Client: My target is a PKD domain-containing protein from Gammaproteobacteria: MAVASVDLGNAVGADQKVTTPATTFATTDTIYAAVATTGSAANAVLNAKWTFGDGQTVNESSQTIAPNGDAVTSFHISKPDGWPKGSYKVEISLDGKVVASKDFTVQ

The starting nanobody, numbered sequentially along its chain, is: QVQLVESGGGLVQAGGSLRLSCAASGISFRAYDMAWYRQDPGKQRALVARITYDGRAKYDDSVKGRFTISRDNAKNTVHLQMNSLKPEDTAVYYCNAEPVFIPKEYWGQGTQVTVSS

The predicted pose of the binder on its target:
Amino acid sequence: MAVASVDLGNAVGADQKVTTPATTFATTDTIYAAVATTGSAANAVLNAKWTFGDGQTVNESSQTIAPNGDAVTSFHISKPDGWPKGSYKVEISLDGKVVASKDFTVQ
Amino acid sequence: QVQLVESGGGLVQAGGSLRLSCAASGISFRAYDMAWYRQDPGKQRALVARITYDGRAKYDDSVKGRFTISRDNAKNTVHLQMNSLKPEDTAVYYCNAEPVFIPKEYWGQGTQVTVSS
């Protein structure tokens, strides 16, 4: 079982895929990371760690999955009073090992 | 390695003005709320002015209309313009930085403001 891709967007559909891939977001957006996986596992742990600029942790969460073939798992973050503008990163870990990262900005 | 370095304090006559500056390093300044506090001898630090990461200012009632807090995100500085100073404004003034996402505070070493009558 492996992570095939990570896409970012401000919305996801019923299939958990982002509706419009993007790397730049508004201060009012909810920001999603859609993690596509291949293969099968009875128990795998995906973790998303979101950071700002100097390494300030924005959010960190985990999901335990049991995929049977290709699947998409989404993570999201929200800030009702708005995001600070600047550079962000999300790191995706599989079973404790970082396997992908994506940079994005808020403008 | 967060550092906050205050400057601009000193001795001034009542009715005068001072401009305090705080230079911040080791932080991503755009994701910090910044503030000035004051401390009188034997007392806890008290909020004077706060400015959020997105520029919204709040003031203690005793300084409204006389003090203005501002931030310069390009230079990583926060300022306190202190007008119409009174002897009661005499205190040590501290720069404070609070990350938006983490419940933590950082403090400068302070700068003395002395207002003579």

Consultant: All structures and binding effects discussed here are computed, not measured.

Client: What happens with the nanobody mutations isoleucine 27 to threonine and isoleucine 102 to leucine?

Consultant: Ile27 in CDR1 grazes target Asp54, and Ile102 in CDR3 rests against target Gln56. The pair is expected to reduce affinity, so the starting design remains the incumbent, our best so far. No reliable binding pose emerges, and the mutations' effects cannot be separated.

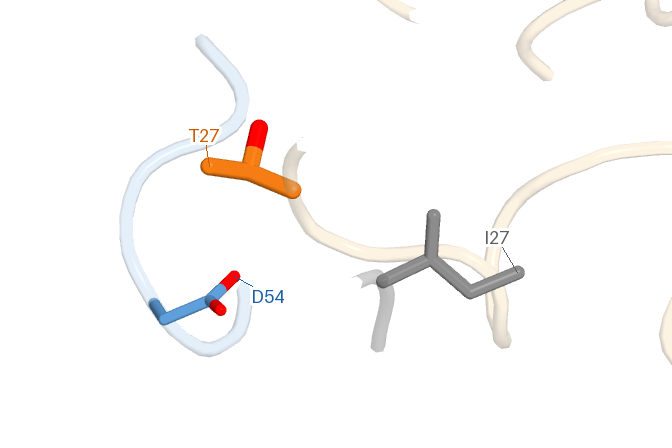
Isoleucine 27 to threonine near target Asp54, with the old side chain gray, the new one orange and target residues blue. In every panel, a dashed line is a polar contact in that particular model; the text goes by what most predictions agree on, which may be fewer bonds.

Client: What about arginine 30 to glutamate?

Consultant: Arg30 in CDR1 brushes target Phe52, Pro84 and Lys85. Predicted affinity increases, making this mutant the incumbent. Glu30 only skims Pro84 and Lys85, but replacing a positive charge with a negative one near that lysine plausibly improves the electrostatics.

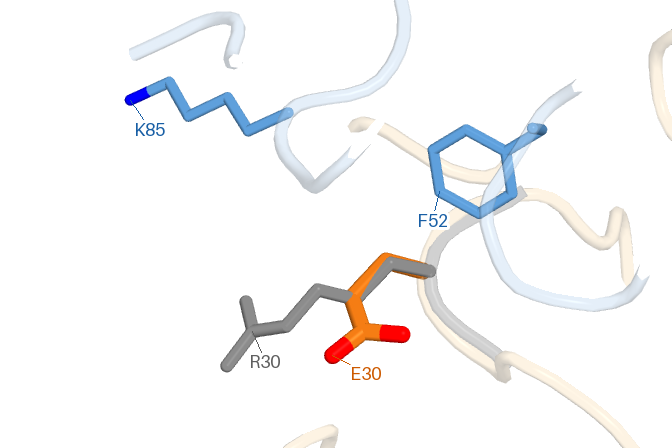
Arginine 30 to glutamate, with target Phe52 and Lys85.

Client: And valine 100 to alanine with phenylalanine 101 to leucine?

Consultant: Both are in CDR3, with backbone hydrogen bonds to target Gln56. Val100 contacts target Pro84, while Phe101 nestles among target Phe52, Gln56, Val58, Lys79, Trp83 and Pro84. Predicted affinity decreases sharply against the incumbent, and the pose becomes uncertain. Smaller side chains probably underfill this largely hydrophobic patch, though either mutation could be responsible.

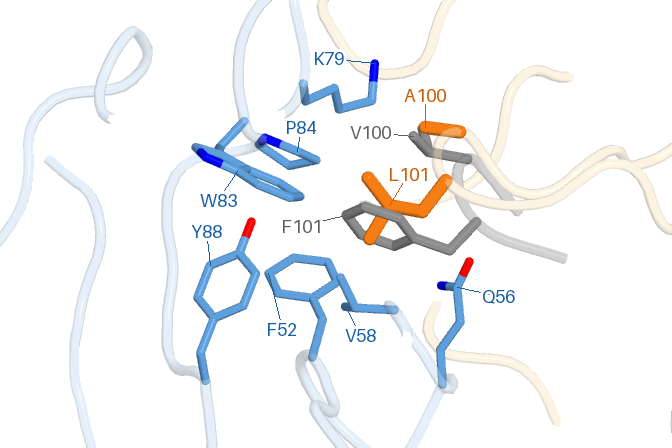
Valine 100 to alanine and phenylalanine 101 to leucine, with target Phe52, Gln56, Trp83 and Pro84.

Client: Suppose we take tyrosine 53 to phenylalanine and valine 100 to proline.

Consultant: Tyr53 in CDR2 hydrogen-bonds to the backbone of target Asp81 and Gly82 and lies against Pro84, which the nanobody's Val100 also touches. This mutant is predicted to destabilize the complex greatly. It has no dependable pose, but phenylalanine lacks the hydroxyl, and proline removes a backbone NH while constraining the loop. Either could matter.

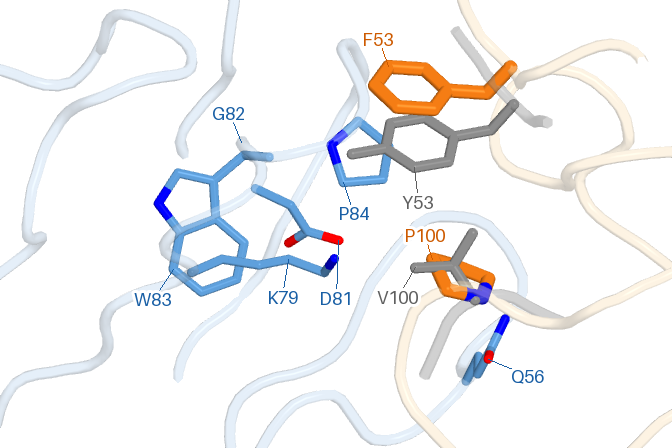
Tyrosine 53 to phenylalanine and valine 100 to proline, with target Asp81, Gly82 and Pro84.

Client: How does serine 28 to aspartate fare with valine 100 to aspartate?

Consultant: Ser28 in CDR1 sits against target Phe52 and Asp54, and Val100 meets target Gln56 and Pro84. The mutant is expected to reduce affinity severely, with no settled pose. One carboxylate may repel target Asp54, while the other may be costly to bury against Pro84.

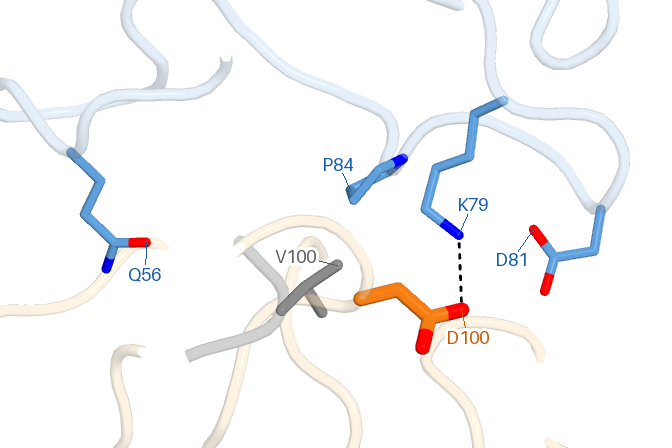
Valine 100 to aspartate, with target Gln56, Lys79, Asp81 and Pro84.

Client: What of alanine 31 to leucine plus valine 100 to isoleucine?

Consultant: Ala31 in CDR1 touches target Phe52 and Pro84, and like Val100 it bonds through its backbone to target Gln56. Predicted affinity decreases. Leu31 contacts Phe52 and Gln56, Ile100 keeps Pro84 but shifts its backbone bond to target Lys79, and Phe101 reaches target Tyr88. However, Ser28 loses target Phe52 and Asp54, and Tyr53 its bond to target Asp81. The added bulk seems to displace the nanobody.

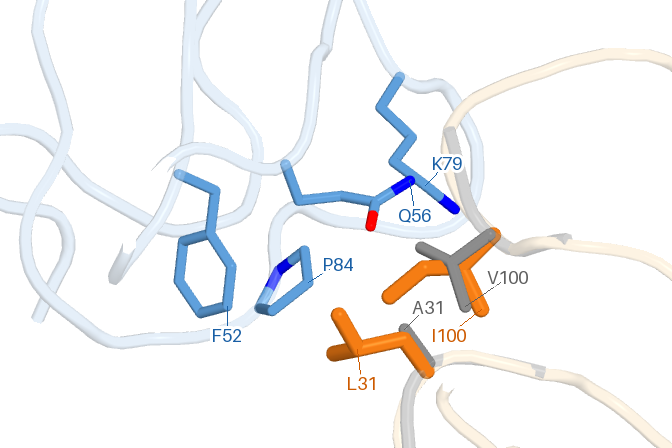
Alanine 31 to leucine and valine 100 to isoleucine, with the old binder laid onto the new pose by target Phe52, Gln56, Lys79 and Pro84.

Client: Consider tyrosine 32 to phenylalanine and tyrosine 53 to methionine.

Consultant: Tyr32 in CDR1 hydrogen-bonds to target Asp54, and Tyr53 to the target backbone at Asp81 and Gly82. A large decrease in affinity is predicted, and the nanobody cannot be placed with confidence. Both hydroxyls disappear, so lost polar anchoring is a reasonable guess.

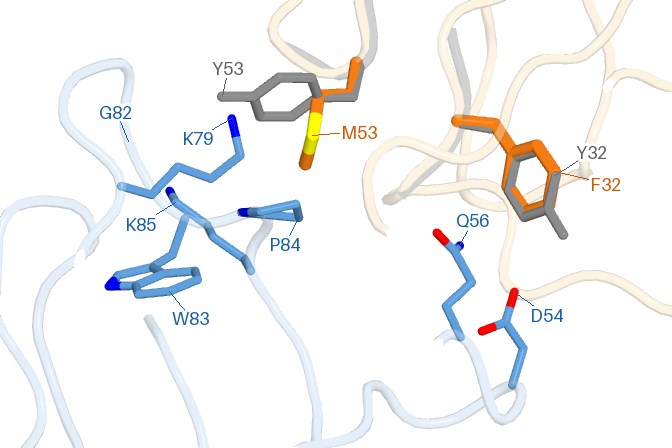
Tyrosine 32 to phenylalanine and tyrosine 53 to methionine, laid onto the earlier pose near target Asp54, Gly82 and Pro84.

Client: What does serine 28 to isoleucine do alone?

Consultant: Ser28 lies against target Phe52 and Asp54. The mutation is predicted to destabilize the complex, so the Glu30 incumbent stays. Ile28 keeps both neighbors and adds target Gly53, so the contacts don't explain the decline.

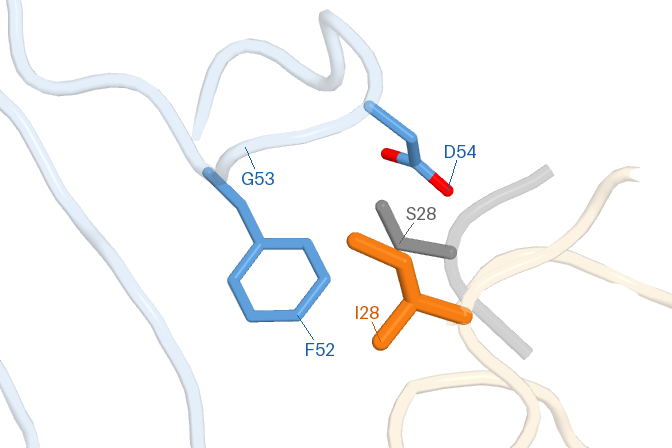
Serine 28 to isoleucine, with target Phe52, Gly53 and Asp54.

Client: And serine 28 to methionine with alanine 31 to threonine?

Consultant: Both original residues touch target Phe52, with Ser28 also meeting Asp54 and Ala31 meeting Pro84 and Gln56. Predicted affinity decreases steeply. No trustworthy pose results, though a branched side chain at nanobody position 31 may crowd a close approach that alanine allows.

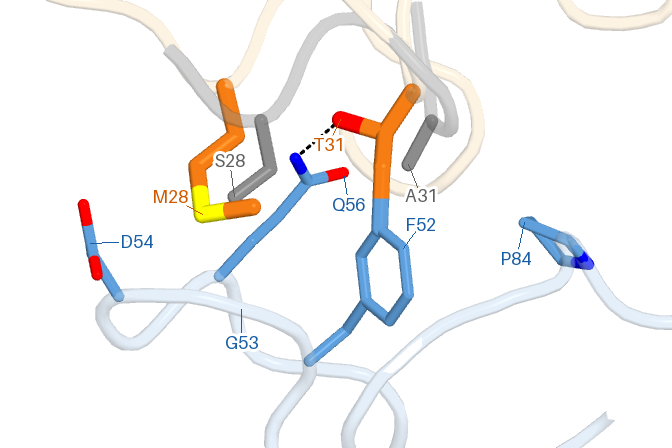
Serine 28 to methionine and alanine 31 to threonine, with target Phe52, Asp54, Gln56 and Pro84.

Client: What if tyrosine 32 to phenylalanine accompanies phenylalanine 101 to leucine?

Consultant: Tyr32 bonds to target Asp54, and Phe101 fills the patch around target Phe52, Val58 and Trp83. Together these mutations are expected to reduce affinity greatly, leaving the pose unresolved. Losing the hydroxyl or the broad ring could explain it, but neither mutation appears alone.

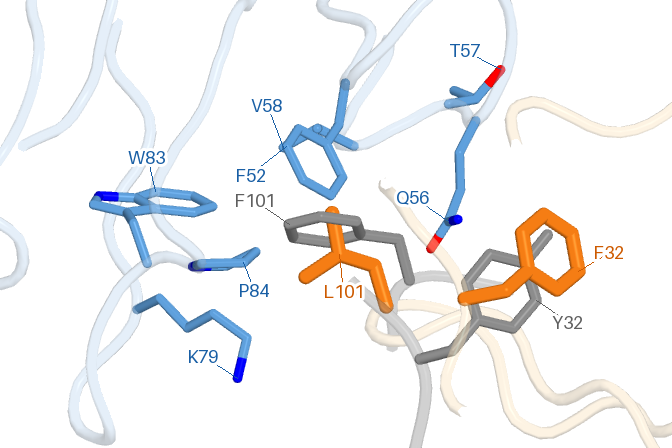
Tyrosine 32 to phenylalanine and phenylalanine 101 to leucine, with target Phe52, Val58, Trp83 and Pro84.

Client: How about serine 28 to arginine and alanine 31 to isoleucine?

Consultant: Ser28 and Ala31 flank target Phe52, also reaching Asp54 and Pro84 respectively. The pair is predicted to destabilize the complex severely, and no convincing arrangement emerges. Every mutant enlarging Ala31 has fared worse, suggesting limited room, though each carries a second mutation.

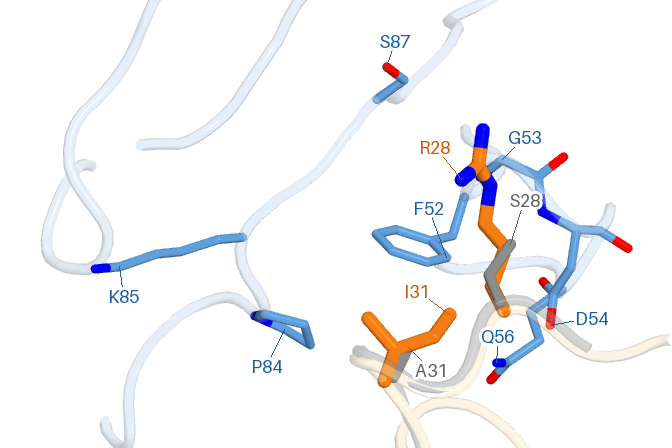
Serine 28 to arginine and alanine 31 to isoleucine, laid onto the earlier pose near target Phe52, Asp54 and Pro84.

Client: What about serine 28 to isoleucine with proline 99 to asparagine?

Consultant: Ser28 contacts target Phe52 and Asp54, while Pro99 in CDR3 leans on target Gln56. Predicted affinity increases greatly, and this mutant becomes the incumbent. Ile28 spreads across target Phe52, Asp54, Gly55 and Gln56, and Asn99 hydrogen-bonds to Gln56. The nanobody's Val100 gains packing and a backbone bond with target Lys79, and Ala31 trades target Pro84 for packing against Gln56. Tyr53 loses its bonds to target Asp81 and Gly82.

Client: Which mutation deserves the credit?

Consultant: Ile28 alone is unfavorable, so Asn99 makes the difference in its presence. Its amide suits glutamine, and removing proline may let the loop resettle. Whether Asn99 needs Ile28 is unknown.

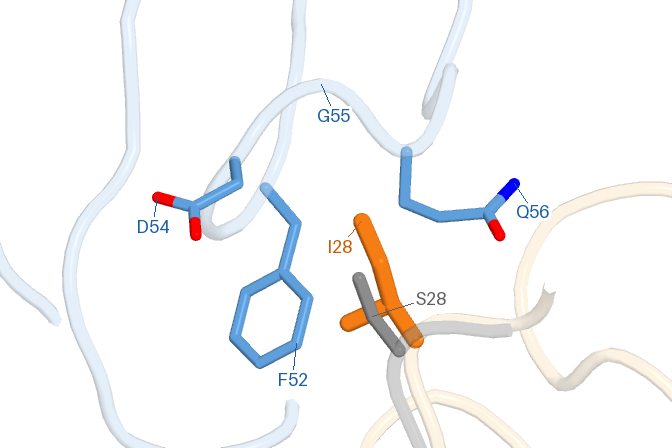
Serine 28 to isoleucine, with the old binder laid onto the new pose by target Phe52, Asp54, Gly55 and Gln56.

Client: From there, what about isoleucine 28 to valine and isoleucine 102 to valine?

Consultant: Ile28 covers target Phe52 and Asp54 through Gln56, while Ile102 only brushes target Gln56, Thr57 and Val58. Predicted affinity is essentially unchanged, and the incumbent stays. Val28 keeps Phe52 and Gln56, and Val102 makes the same light contacts, suggesting that the trimmed carbons contribute little.

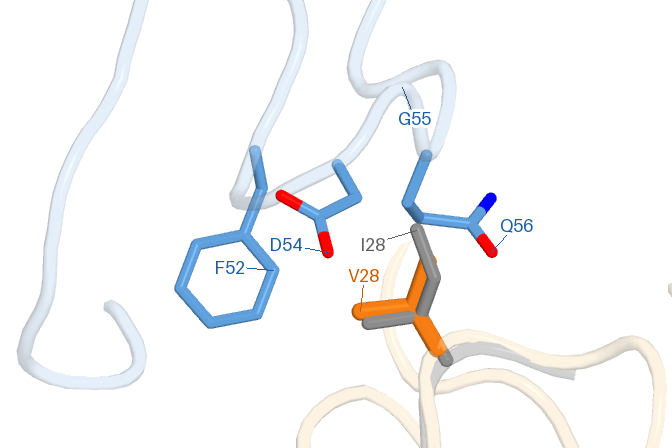
Isoleucine 28 to valine, with target Phe52, Asp54, Gly55 and Gln56.

Client: And isoleucine 28 to leucine with tyrosine 53 to tryptophan?

Consultant: Ile28 spans that same stretch, and Tyr53 now rests on target Pro84. This mutant is expected to reduce affinity. Leu28 retains only target Phe52, and although Trp53 adds target Trp83 to Pro84, Phe101 loses target Lys79. Leucine's different branching may fit less well, or the larger ring may shift the interface.

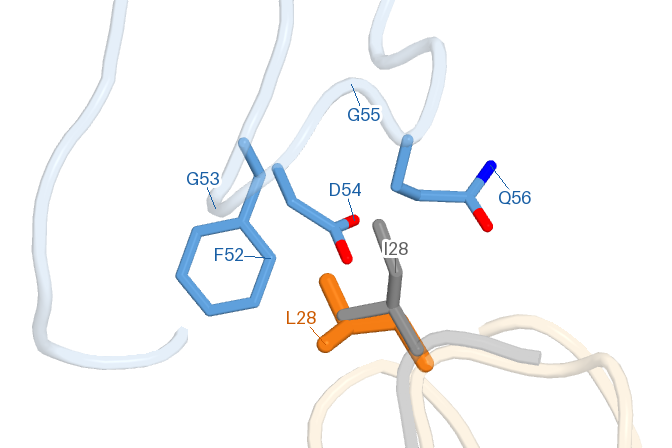
Isoleucine 28 to leucine, with target Phe52, Asp54 and Gln56.

Client: What does lysine 58 to glutamate do?

Consultant: Lys58 in CDR2 makes no lasting contact with the target. Predicted affinity stays about level, so the mutation is not kept. Glu58 also stays clear, which probably explains why reversing the charge matters so little.

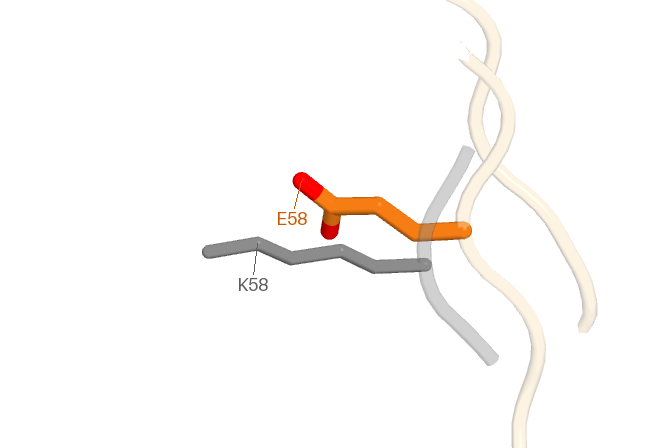
Lysine 58 to glutamate, with no target residue close enough to draw.

Client: And asparagine 99 to arginine?

Consultant: Asn99 hydrogen-bonds to target Gln56. This single mutation is predicted to destabilize the complex greatly, with no reliable pose remaining. Arginine can form hydrogen bonds too, but is probably too long or too charged for a site that accommodates proline and prefers asparagine.

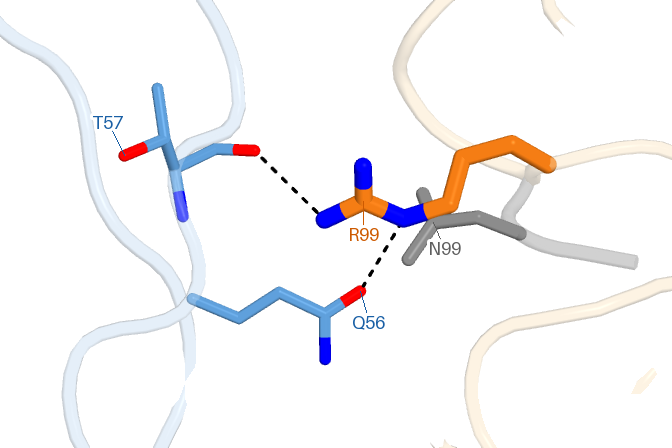
Asparagine 99 to arginine, with target Gln56 and Thr57.

Client: How do valine 100 to glutamate and phenylalanine 101 to valine fare?

Consultant: Val100 contacts target Lys79 and Pro84, with a backbone bond to the lysine. Phe101 occupies its usual patch, now including target Tyr88. Predicted affinity decreases drastically, and the binding geometry is uncertain. Any attraction between glutamate and Lys79 seems unable to offset the lost hydrophobic surface.

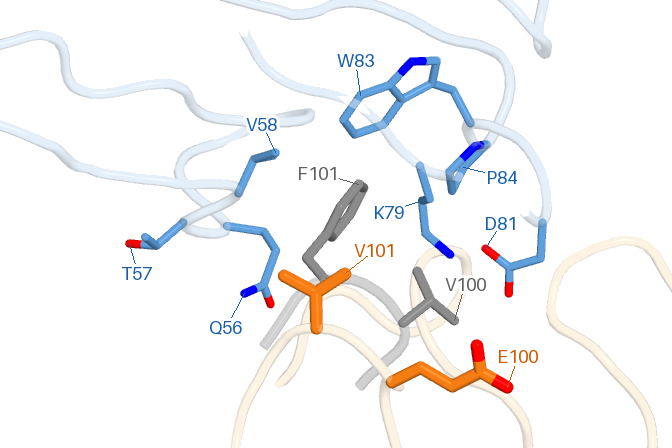
Valine 100 to glutamate and phenylalanine 101 to valine, laid onto the earlier pose near target Val58, Lys79, Trp83 and Pro84.

Client: What about aspartate 54 to asparagine with alanine 57 to threonine?

Consultant: Neither of these nanobody CDR2 residues touches the target consistently. The pair is expected to enhance affinity and becomes the incumbent. The new residues also stay off the target, but Tyr53 regains its hydrogen bonds to the backbone of target Asp81 and Gly82. The effect may be indirect, through loop shape or reduced negative charge, and neither mutation can be credited alone.

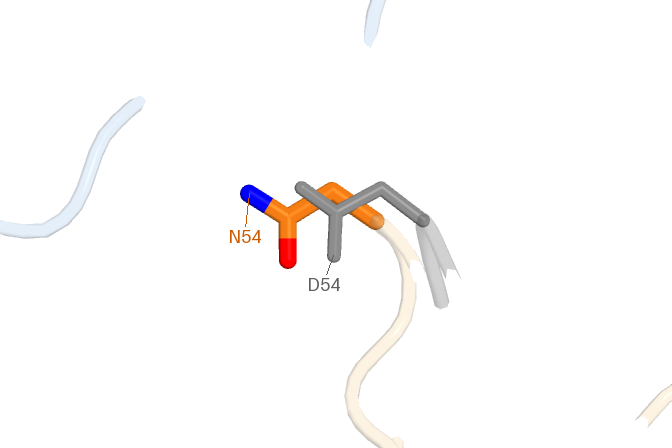
Aspartate 54 to asparagine, with no target residue close enough to draw.

Client: Which design is best overall?

Consultant: This incumbent, carrying Ile28, Glu30, Asn54, Thr57 and Asn99. It has a confidently modelled interface and far higher predicted affinity than the start: QVQLVESGGGLVQAGGSLRLSCAASGIIFEAYDMAWYRQDPGKQRALVARITYNGRTKYDDSVKGRFTISRDNAKNTVHLQMNSLKPEDTAVYYCNAENVFIPKEYWGQGTQVTVSS

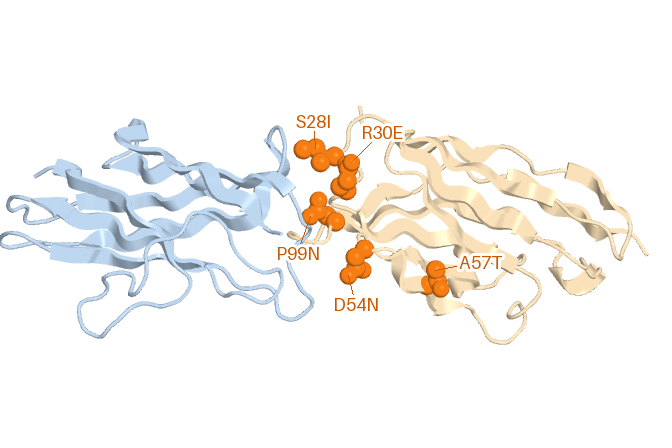
The final complex, with the target pale blue, the binder pale orange and side chains that differ from the start as orange spheres.

Client: So what does this target want from a binder?

Consultant: The predictions favor an aromatic ring at nanobody position 101, set among target Phe52, Val58, Trp83, Pro84 and Tyr88. Beside it, they favor valine at 100 against target Lys79 and Pro84, and a compact amide at 99 bonding to target Gln56. In CDR1, they favor isoleucine or valine at 28 when Asn99 is present, glutamate over arginine at 30, and small alanine at 31, all near target Phe52. In CDR2, Tyr53 suits the target backbone at Asp81 and Gly82, supported perhaps by Asn54 and Thr57.

They disfavor arginine at 99 and, judging only from paired mutations, shrinking Phe101, placing charge or proline at 100, enlarging Ala31, and replacing Tyr32 or Tyr53.